How can a small helical protein grip a surface where a modest hydrophobic patch lies among charges of both signs and exposed polar groups? That is the problem posed by this site on HpaR, the homoprotocatechuate degradation operon regulator from Alphaproteobacteria. All structures and binding effects described here are computed predictions, not laboratory measurements.

Target sequence: MDDSKQDSLITLFKTKKSLTIALLKARESLMQSFRPMLAKHNFTEQQFRVLRVLGEKGPCDAGELAHEACILSPSLSRIINTLCKNQFIEKKTDDHDKRKIILRISNVGHKRLEEIKPEYVAILNNIQKRYGEEKLTKLLETLSDISSLNNRQIN

Starting minibinder, 90 residues: SHREEEKKDVEVEYRELKAAMEVLEGMPPGEEAFANLLAEVLPAARDLEAMFNILNKQAPGPDLDELGELVQSLVGKVKRVYREYEAANQ

A model of the two together, with the target as the first chain:
């Protein structure tokens, strides 16, 4: 193996950005726009994410919810407990497997999401205008491709 | 009570974040493991901050003063570590 090939590998590592940190930076930048809205409505980011998944996807078990909301199991248990106590979500035993717990958004939770929706949409519209609709669409496609390559179970 | 359970949840999240920060601070900043842990720690700090702020807004009291100082100090440390890492790796 010659020095030319070794130099190419070194150059590649030096020019590569940490993907993990790049995604963290992008997330932090976007969430800055949403944090004042979340604070106004007394939701943490994770609480709101759980509520949205249940509102958009419908009922699911805790494992599915952890996956869809990208929340680690210990935190999810506490989030579920808080949202249940605040009556935003409900626990139901599965009709077909009584040992399985199904989580669903309540009518109160749905009403709260509808109250937040105009503010949420306004923030998204501002981001779309600043970033560009076409660029945002391509970004979402690329992120979807990356998510499929490393599915949540790590094939 | 509802308030006491929320306060306990904040205390648990505080202890978990503090432990994670101690691990992070023991790692070389140039390692991928550092970047991976930092990517988990910063969002956790944001949620802890929000959890305390919600509790303090909805059910204030002087018994939250010490917890508030602890949360603010730890969250501030996480934010500083993130900013320093970002600057060093631009």
């Amino acid at each position: 193996m010659d020095d030319s090939k070794q130099d190419s590998l070194i150059t590649l590592f030096k020019t590569k950005k940490s993907l993990t940190i790049a995604l963290l930076k992008a997330r932090e930048s976007l969430m800055q726009s949403f944090r004042p809205m979340l604070a106004k409505h007394n939701f943490t980011e994770q609480q709101f994410r759980v509520l949205r998944v249940l509102g958009e996807k419908g009922p699911c078990d805790a494992g599915e919810l952890a996956h869809e909301a990208c929340i680690l199991s210990p935190s999810l248990s506490r989030i579920i407990n808080t949202l249940c106590k605040n009556q935003f979500i409900e626990k139901k035993t599965d009709d077909h497997d009584k040992r399985k717990i199904i989580l669903r958004i309540s009518n109160v939770g749905h009403k709260r999401l509808e109250e937040i929706k105009p503010e949420y949409v306004a923030i998204l519209n501002n981001i779309q205008k600043r970033y560009g609709e076409e660029k945002l669409t391509k970004l979402l496609e690329t992120l979807s491709d990356i998510s499929s390559l490393n599915n949540r179970q790590i094939n | 009570s509802h308030r006491e359970e929320e306060k306990k949840d904040v205390e648990v999240e505080y202890r978990e974040l503090k432990a994670a920060m101690e691990v992070l601070e023991g790692m070389p900043p140039g390692e991928e493991a550092f970047a991976n842990l930092l990517a988990e720690v910063l969002p956790a700090a944001r949620d802890l901050e929000a959890m305390f702020n919600i509790l303090n807004k909805q059910a204030p009291g002087p018994d939250l003063d010490e917890l508030g100082e602890l949360v603010q100090s730890l969250v501030g440390k996480v934010k500083r570590v993130y900013r320093e890492y970002e600057a060093a790796n631009q």

Each trial mutates the parent, meaning the best binder so far. Residues belong to the binder unless marked as the target's.

How does Asp47→Glu compare with the parent in predicted affinity?

Result: It falls short. In helix 2, Asp47 rests against target Thr44 and Gln46 and hydrogen-bonds to the backbone of target Glu45. The longer glutamate instead forms a salt bridge with target Arg78 in a different pose, which apparently fails to repay the lost contacts.

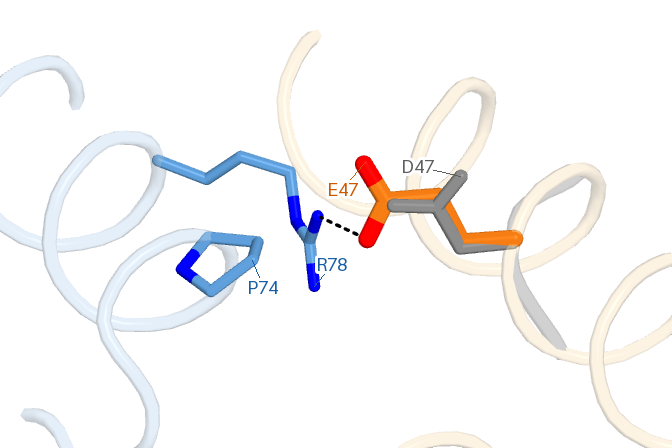
Asp47→Glu near target Pro74 and Arg78, with the old binder laid onto the new pose, the old side chain gray, the new orange and target residues blue. Throughout, dashed lines are the polar contacts of just the one model drawn; the text goes by what most predictions agree on, which may be fewer bonds.

Does Arg46→Tyr/Asp47→Glu/Leu70→Gln/Val78→Ala retain, exceed or fall short of the parent's predicted binding?

Result: It far exceeds it and becomes the parent. In helix 2, Arg46 pairs with target Glu28 but sits near the like charge of target Arg35. Tyrosine lies against both, plausibly relieving repulsion. Glu47 now hydrogen-bonds to target Thr44 and the backbone of target Gln46, and Leu38 gains contact with target Ile21. Positions 70 and 78, in helix 3, make no lasting target contact. No single mutation can take the credit.

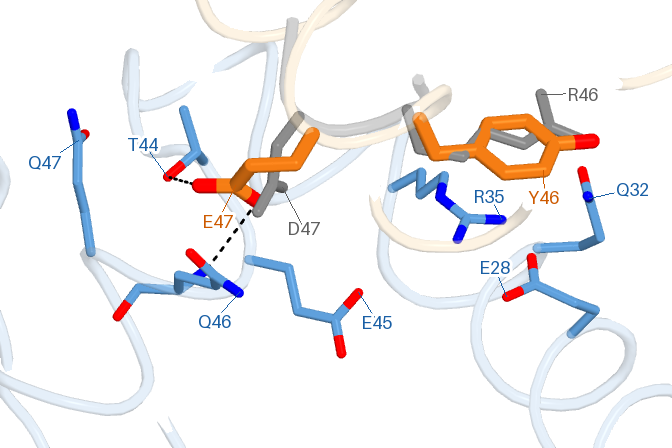
Arg46→Tyr/Asp47→Glu with target Glu28, Arg35, Thr44 and Gln46.

Is Tyr46→Asp likely to make the binder stickier?

Result: No, it is predicted to be less sticky. Aspartate forms a salt bridge with target Arg35 but brings negative charge near target Glu28 and gives up the ring's packing. Between opposite charges, either sign probably pays a penalty.

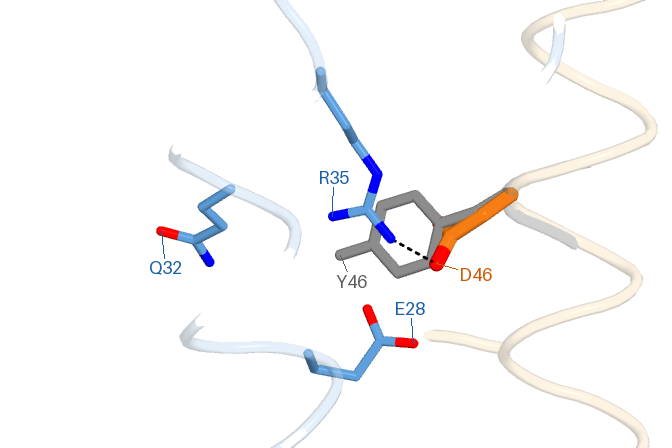
Tyr46→Asp with target Glu28, Gln32 and Arg35.

Which is predicted to bind more strongly, Gly30→Asn or the parent?

Result: Neither; they look equivalent, so the parent stays. This loop position makes no persistent target contact with either residue.

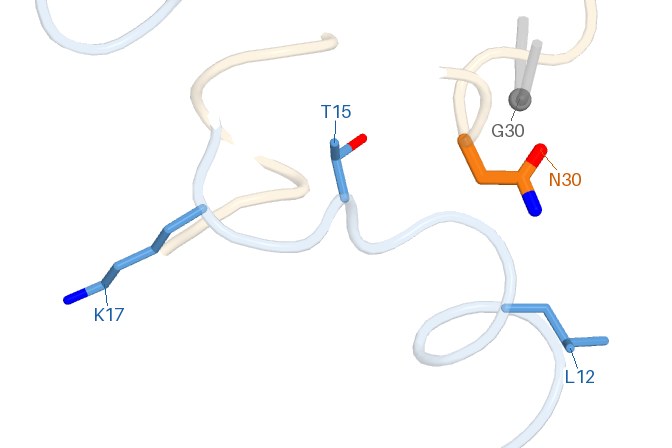
Gly30→Asn with target Leu12, Thr15 and Lys17.

Consider Glu5→Asp/Met51→Phe/Gln58→Glu/Glu86→Asp. Does it raise, lower or preserve predicted binding?

Result: It roughly preserves it and is not kept. The shorter acids at 5 (helix 1) and 86 (helix 3) keep their salt bridges to target Lys85 and Lys25, respectively, suggesting that reach is flexible here. In helix 2, Phe51 only grazes target Thr44, where methionine packs, while Glu58 gains a hydrogen bond to target Asn42.

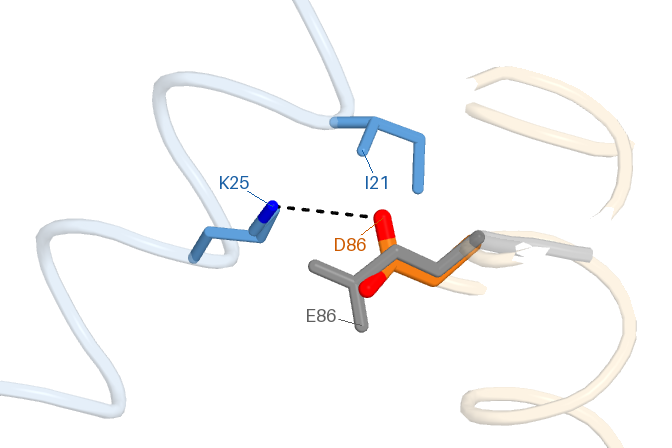
Glu86→Asp with target Ile21 and Lys25.

How does the modelled affinity of His2→Phe/Glu13→Leu/Leu38→Ile/Tyr46→His compare with the parent's?

Result: It falls short. In helix 1, Phe2 loses the hydrogen bond to target Asn86, and Leu13 the salt bridge to target Arg78. His46 hydrogen-bonds to target Glu28, but helix 2, including position 38, loses packing against target Ile21 and Leu24. Any of these losses could contribute.

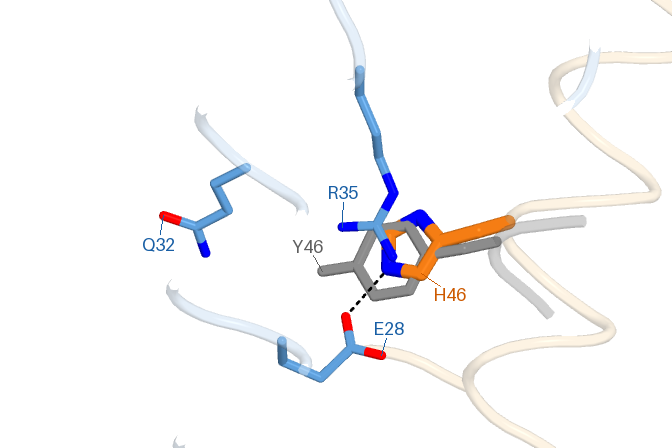
Tyr46→His with target Glu28, Gln32 and Arg35.

Does Pro43→Trp retain, exceed or fall short of the parent's computed binding?

Result: It falls short. Tryptophan touches target Leu24 and Arg27, as proline does, but its helix 2 neighbours Ala35, Leu38 and Leu42 lose contacts with target Ile21 or Leu24. The bulky ring may prop the helix off this hydrophobic patch, outweighing new contacts elsewhere with target Glu28.

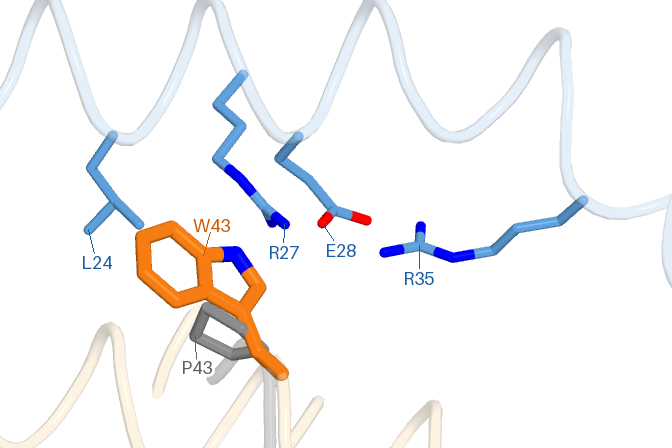
Pro43→Trp with target Leu24, Arg27, Glu28 and Arg35.

Is Glu5→Asp/Tyr46→Asn/Lys57→Leu/Tyr82→Trp likely to make the binder stickier?

Result: No, weaker binding is predicted. In helix 3, Trp82 extends tyrosine's contact with target Leu24 to target Ile21 and Lys25, while Asp5 keeps its salt bridge. However, Asn46 trades the ring for a hydrogen bond to target Glu28, and Leu57 in helix 2 cannot make lysine's hydrogen bonds to target Asn42 and the backbone of target Ala39. The losses seem to dominate.

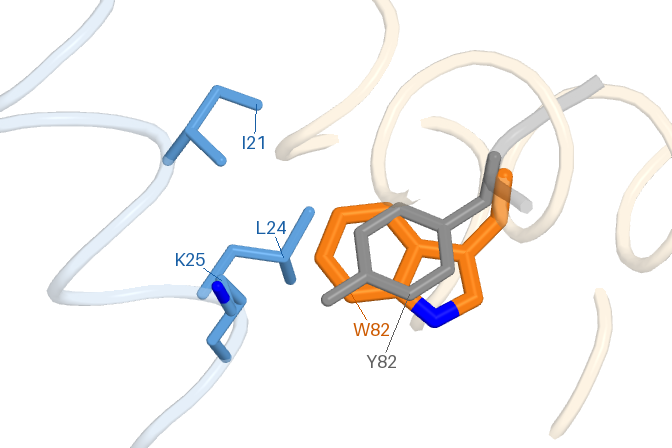
Tyr82→Trp with target Ile21, Leu24 and Lys25.

Which binds more strongly in the prediction, Glu6→Asp or the parent?

Result: Neither, and the parent stays. In helix 1, Glu6 has no lasting target contact, whereas Asp6 pairs with target Lys85. Meanwhile His2 loses its hydrogen bond to target Asn86, perhaps cancelling the gain.

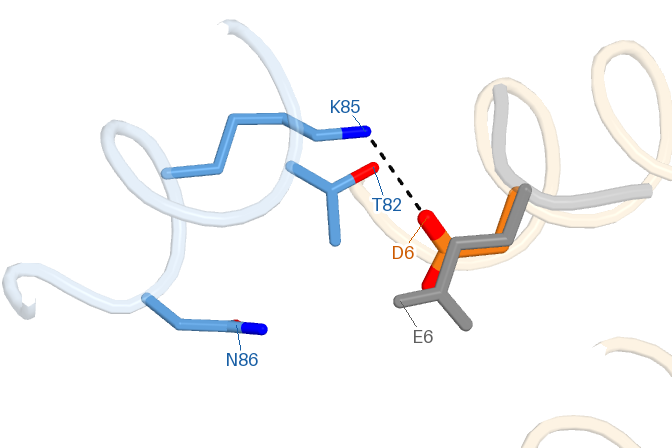
Glu6→Asp with target Thr82, Lys85 and Asn86.

Consider Glu13→Gly/Asn36→Gln/Lys57→His/Gln58→Ala. Does it raise, lower or preserve modelled binding?

Result: It lowers it. Gly13 gives up the salt bridge to target Arg78 and may loosen helix 1. His57 loses lysine's hydrogen bonds, Ala58 no longer reaches target Asn42, and Met51 leaves target Thr44. Position 36, in helix 2, skims target Thr20 either way.

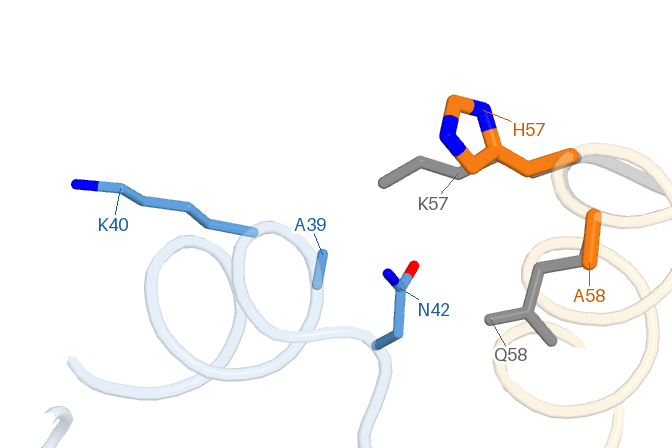
Lys57→His/Gln58→Ala with target Ala39, Lys40 and Asn42.

How does Ala20→Lys compare with the parent in predicted affinity?

Result: It outperforms the parent and replaces it. Neither residue at this helix 1 position makes sustained contact with the target, so direct contacts do not explain the gain.

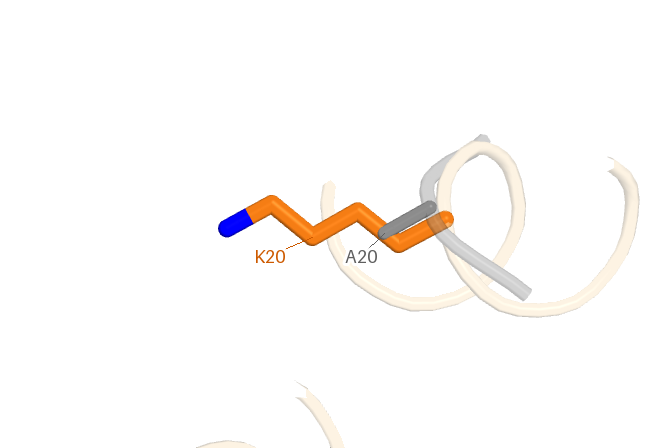
Ala20→Lys, with no target residue close enough to draw.

Does Leu38→Phe/Ala39→Val/Tyr46→Lys/Glu47→Ala retain, exceed or fall short of the parent's predicted binding?

Result: It falls far short. The complex cannot be modelled reliably, so the new contacts are unknown. Judging from the parent, the mutations add bulk beside target Leu24, return positive charge near target Arg35 and remove hydrogen bonds to target Thr44 and Gln46, each a plausible cost.

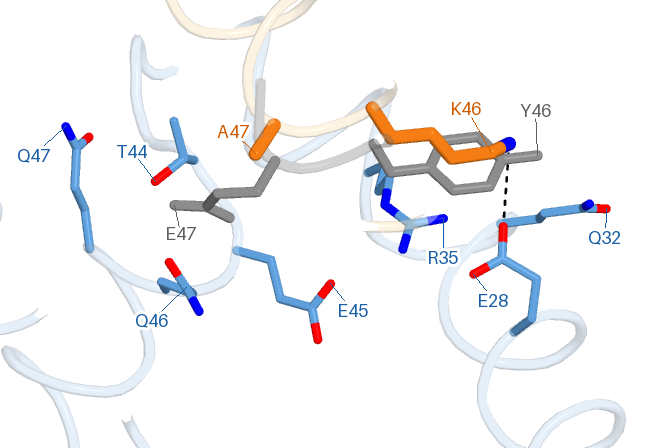
Tyr46→Lys/Glu47→Ala with target Glu28, Arg35, Thr44 and Gln46.

Is His2→Phe likely to make the binder stickier?

Result: No, predicted binding is about unchanged, and histidine stays. Phenylalanine forfeits the hydrogen bond to target Asn86 but lies against target Thr82, Lys85 and Asn86, while Glu6 gains a hydrogen bond to target Thr82. The exchange appears even.

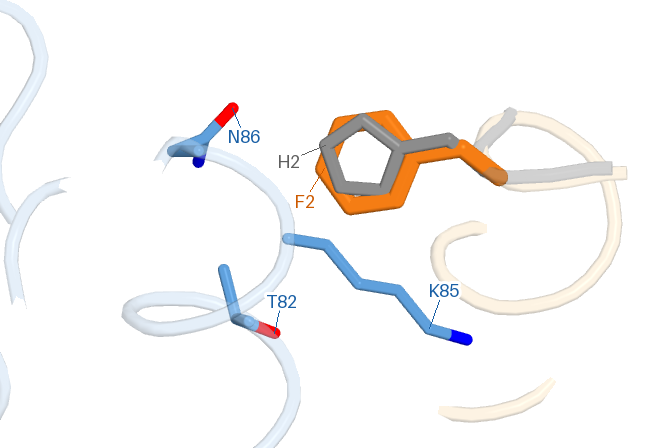
His2→Phe with target Thr82, Lys85 and Asn86.

Which is expected to bind more strongly, Val12→Leu/Asn36→Gln/Leu42→Val/Glu47→Asp or the parent?

Result: They look equivalent, so the parent stays. Leu12 in helix 1 still meets target Arg78, and Val42 still meets target Leu24 and Glu28. Gln36 loses the hydrogen bond that this parent's Asn36 makes to target Thr20, but Glu32 supplies one. Asp47 gives up target Thr44 yet hydrogen-bonds to the target backbone at Glu45 and Gln46, suggesting that either acid can serve here.

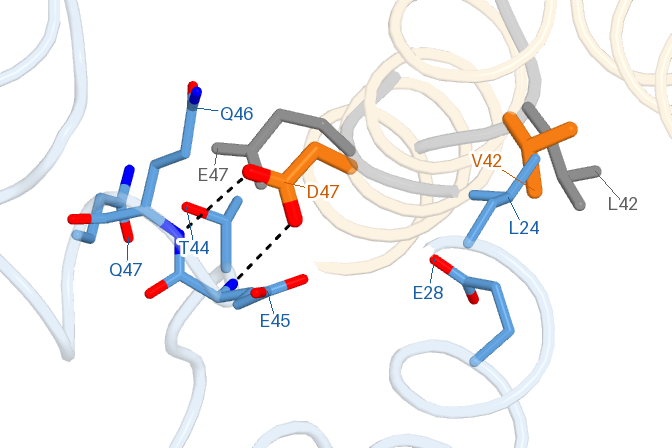
Leu42→Val/Glu47→Asp with target Leu24, Glu28, Thr44, Glu45 and Gln46.

Consider Leu38→Ile/Glu40→Gln/Ala78→Val/Ala87→Lys. Does it raise, lower or preserve computed binding?

Result: It roughly preserves it and is not carried forward. Position 38 only brushes the hydrophobic patch before and after, and the other three make no stable target contact. Restoring Val78 without evident cost hints that alanine is dispensable there.

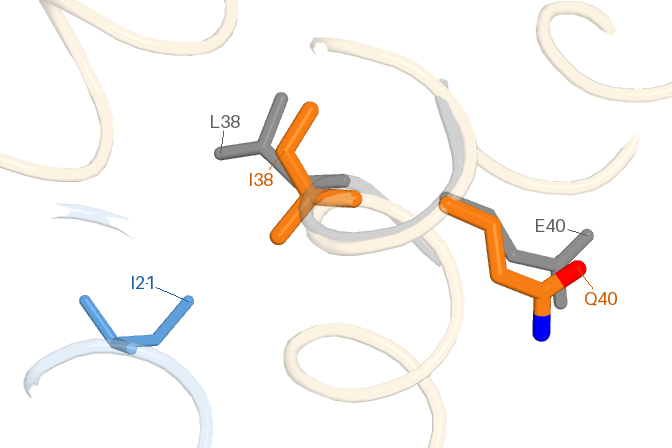
Leu38→Ile/Glu40→Gln with target Ile21.

How does Ile54→Arg compare with the parent in modelled affinity?

Result: It falls short. In helix 2, Ile54 nestles against target Asn42 and Phe43. Arginine hydrogen-bonds to the backbone of the former but loses the latter, so nonpolar packing seems worth more here than the added bond.

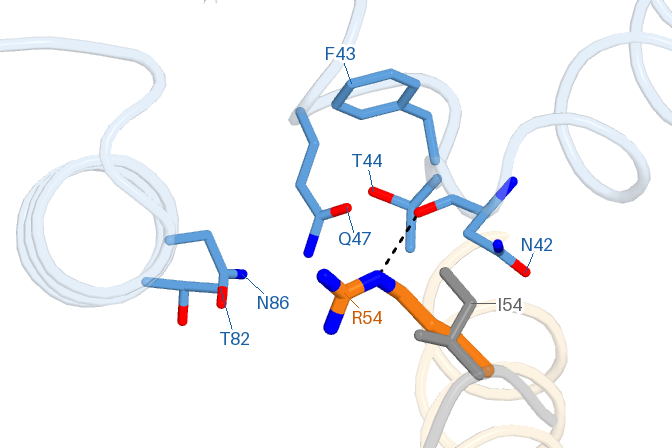
Ile54→Arg with target Asn42, Phe43 and Thr44.

Is His2→Phe/Glu13→Met/Asn36→Ile/Met51→Ser likely to make the binder stickier?

Result: No, little change is predicted, and the parent stays. Polar links to target Asn86, Ser75, Arg78 and Thr20 disappear, and Ser51 scarcely reaches target Thr44. The pose shifts, bringing Glu6 onto target Thr82 and Phe34 onto target Ile21, which may compensate.

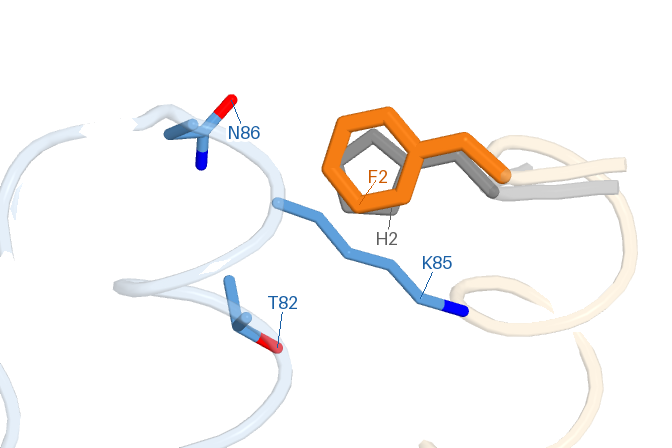
His2→Phe with target Thr82, Lys85 and Asn86.

The best design overall carries Ala20→Lys/Arg46→Tyr/Asp47→Glu/Leu70→Gln/Val78→Ala. It is predicted to bind far better than the start, with a confidently modelled interface.

Final sequence: SHREEEKKDVEVEYRELKAKMEVLEGMPPGEEAFANLLAEVLPAAYELEAMFNILNKQAPGPDLDELGEQVQSLVGKAKRVYREYEAANQ

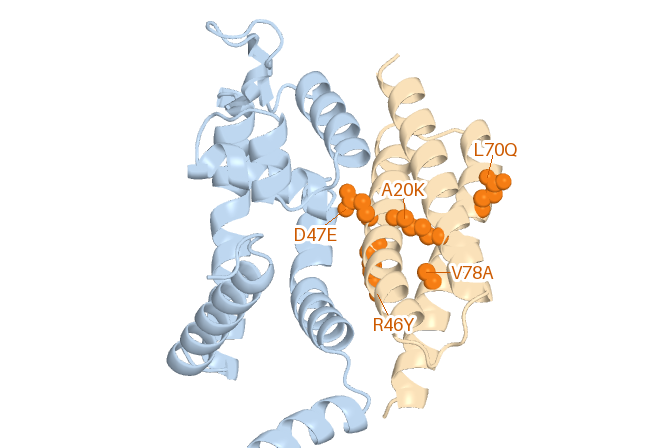
The final complex, with the target pale blue, the binder pale orange and side chains that differ from the start as orange spheres.

The predictions favor an interface centred on helix 2. At 46, between target Glu28 and Arg35, they favor neutral, aromatic tyrosine: aspartate alone does worse, as do combinations containing histidine, asparagine or lysine. At 47, an acid that hydrogen-bonds around target Thr44 to Gln46 fits, although glutamate alone sets the starting design back. Position 54 prefers nonpolar isoleucine to arginine against target Phe43, and Lys57 seems worth keeping for target Asn42, though it is only replaced alongside other mutations.

Over target Ile21 and Leu24, the predictions favor compact nonpolar residues at 35, 39, 42 and 43, backed by Tyr82 and Tyr85. Acids at 5, 13, 16 and 86 meet the target's basic residues, with some tolerance for change, and Lys20 helps for reasons the contacts leave open. The changes to avoid are charge at 46, great bulk at 43 and trading away the packing at 54.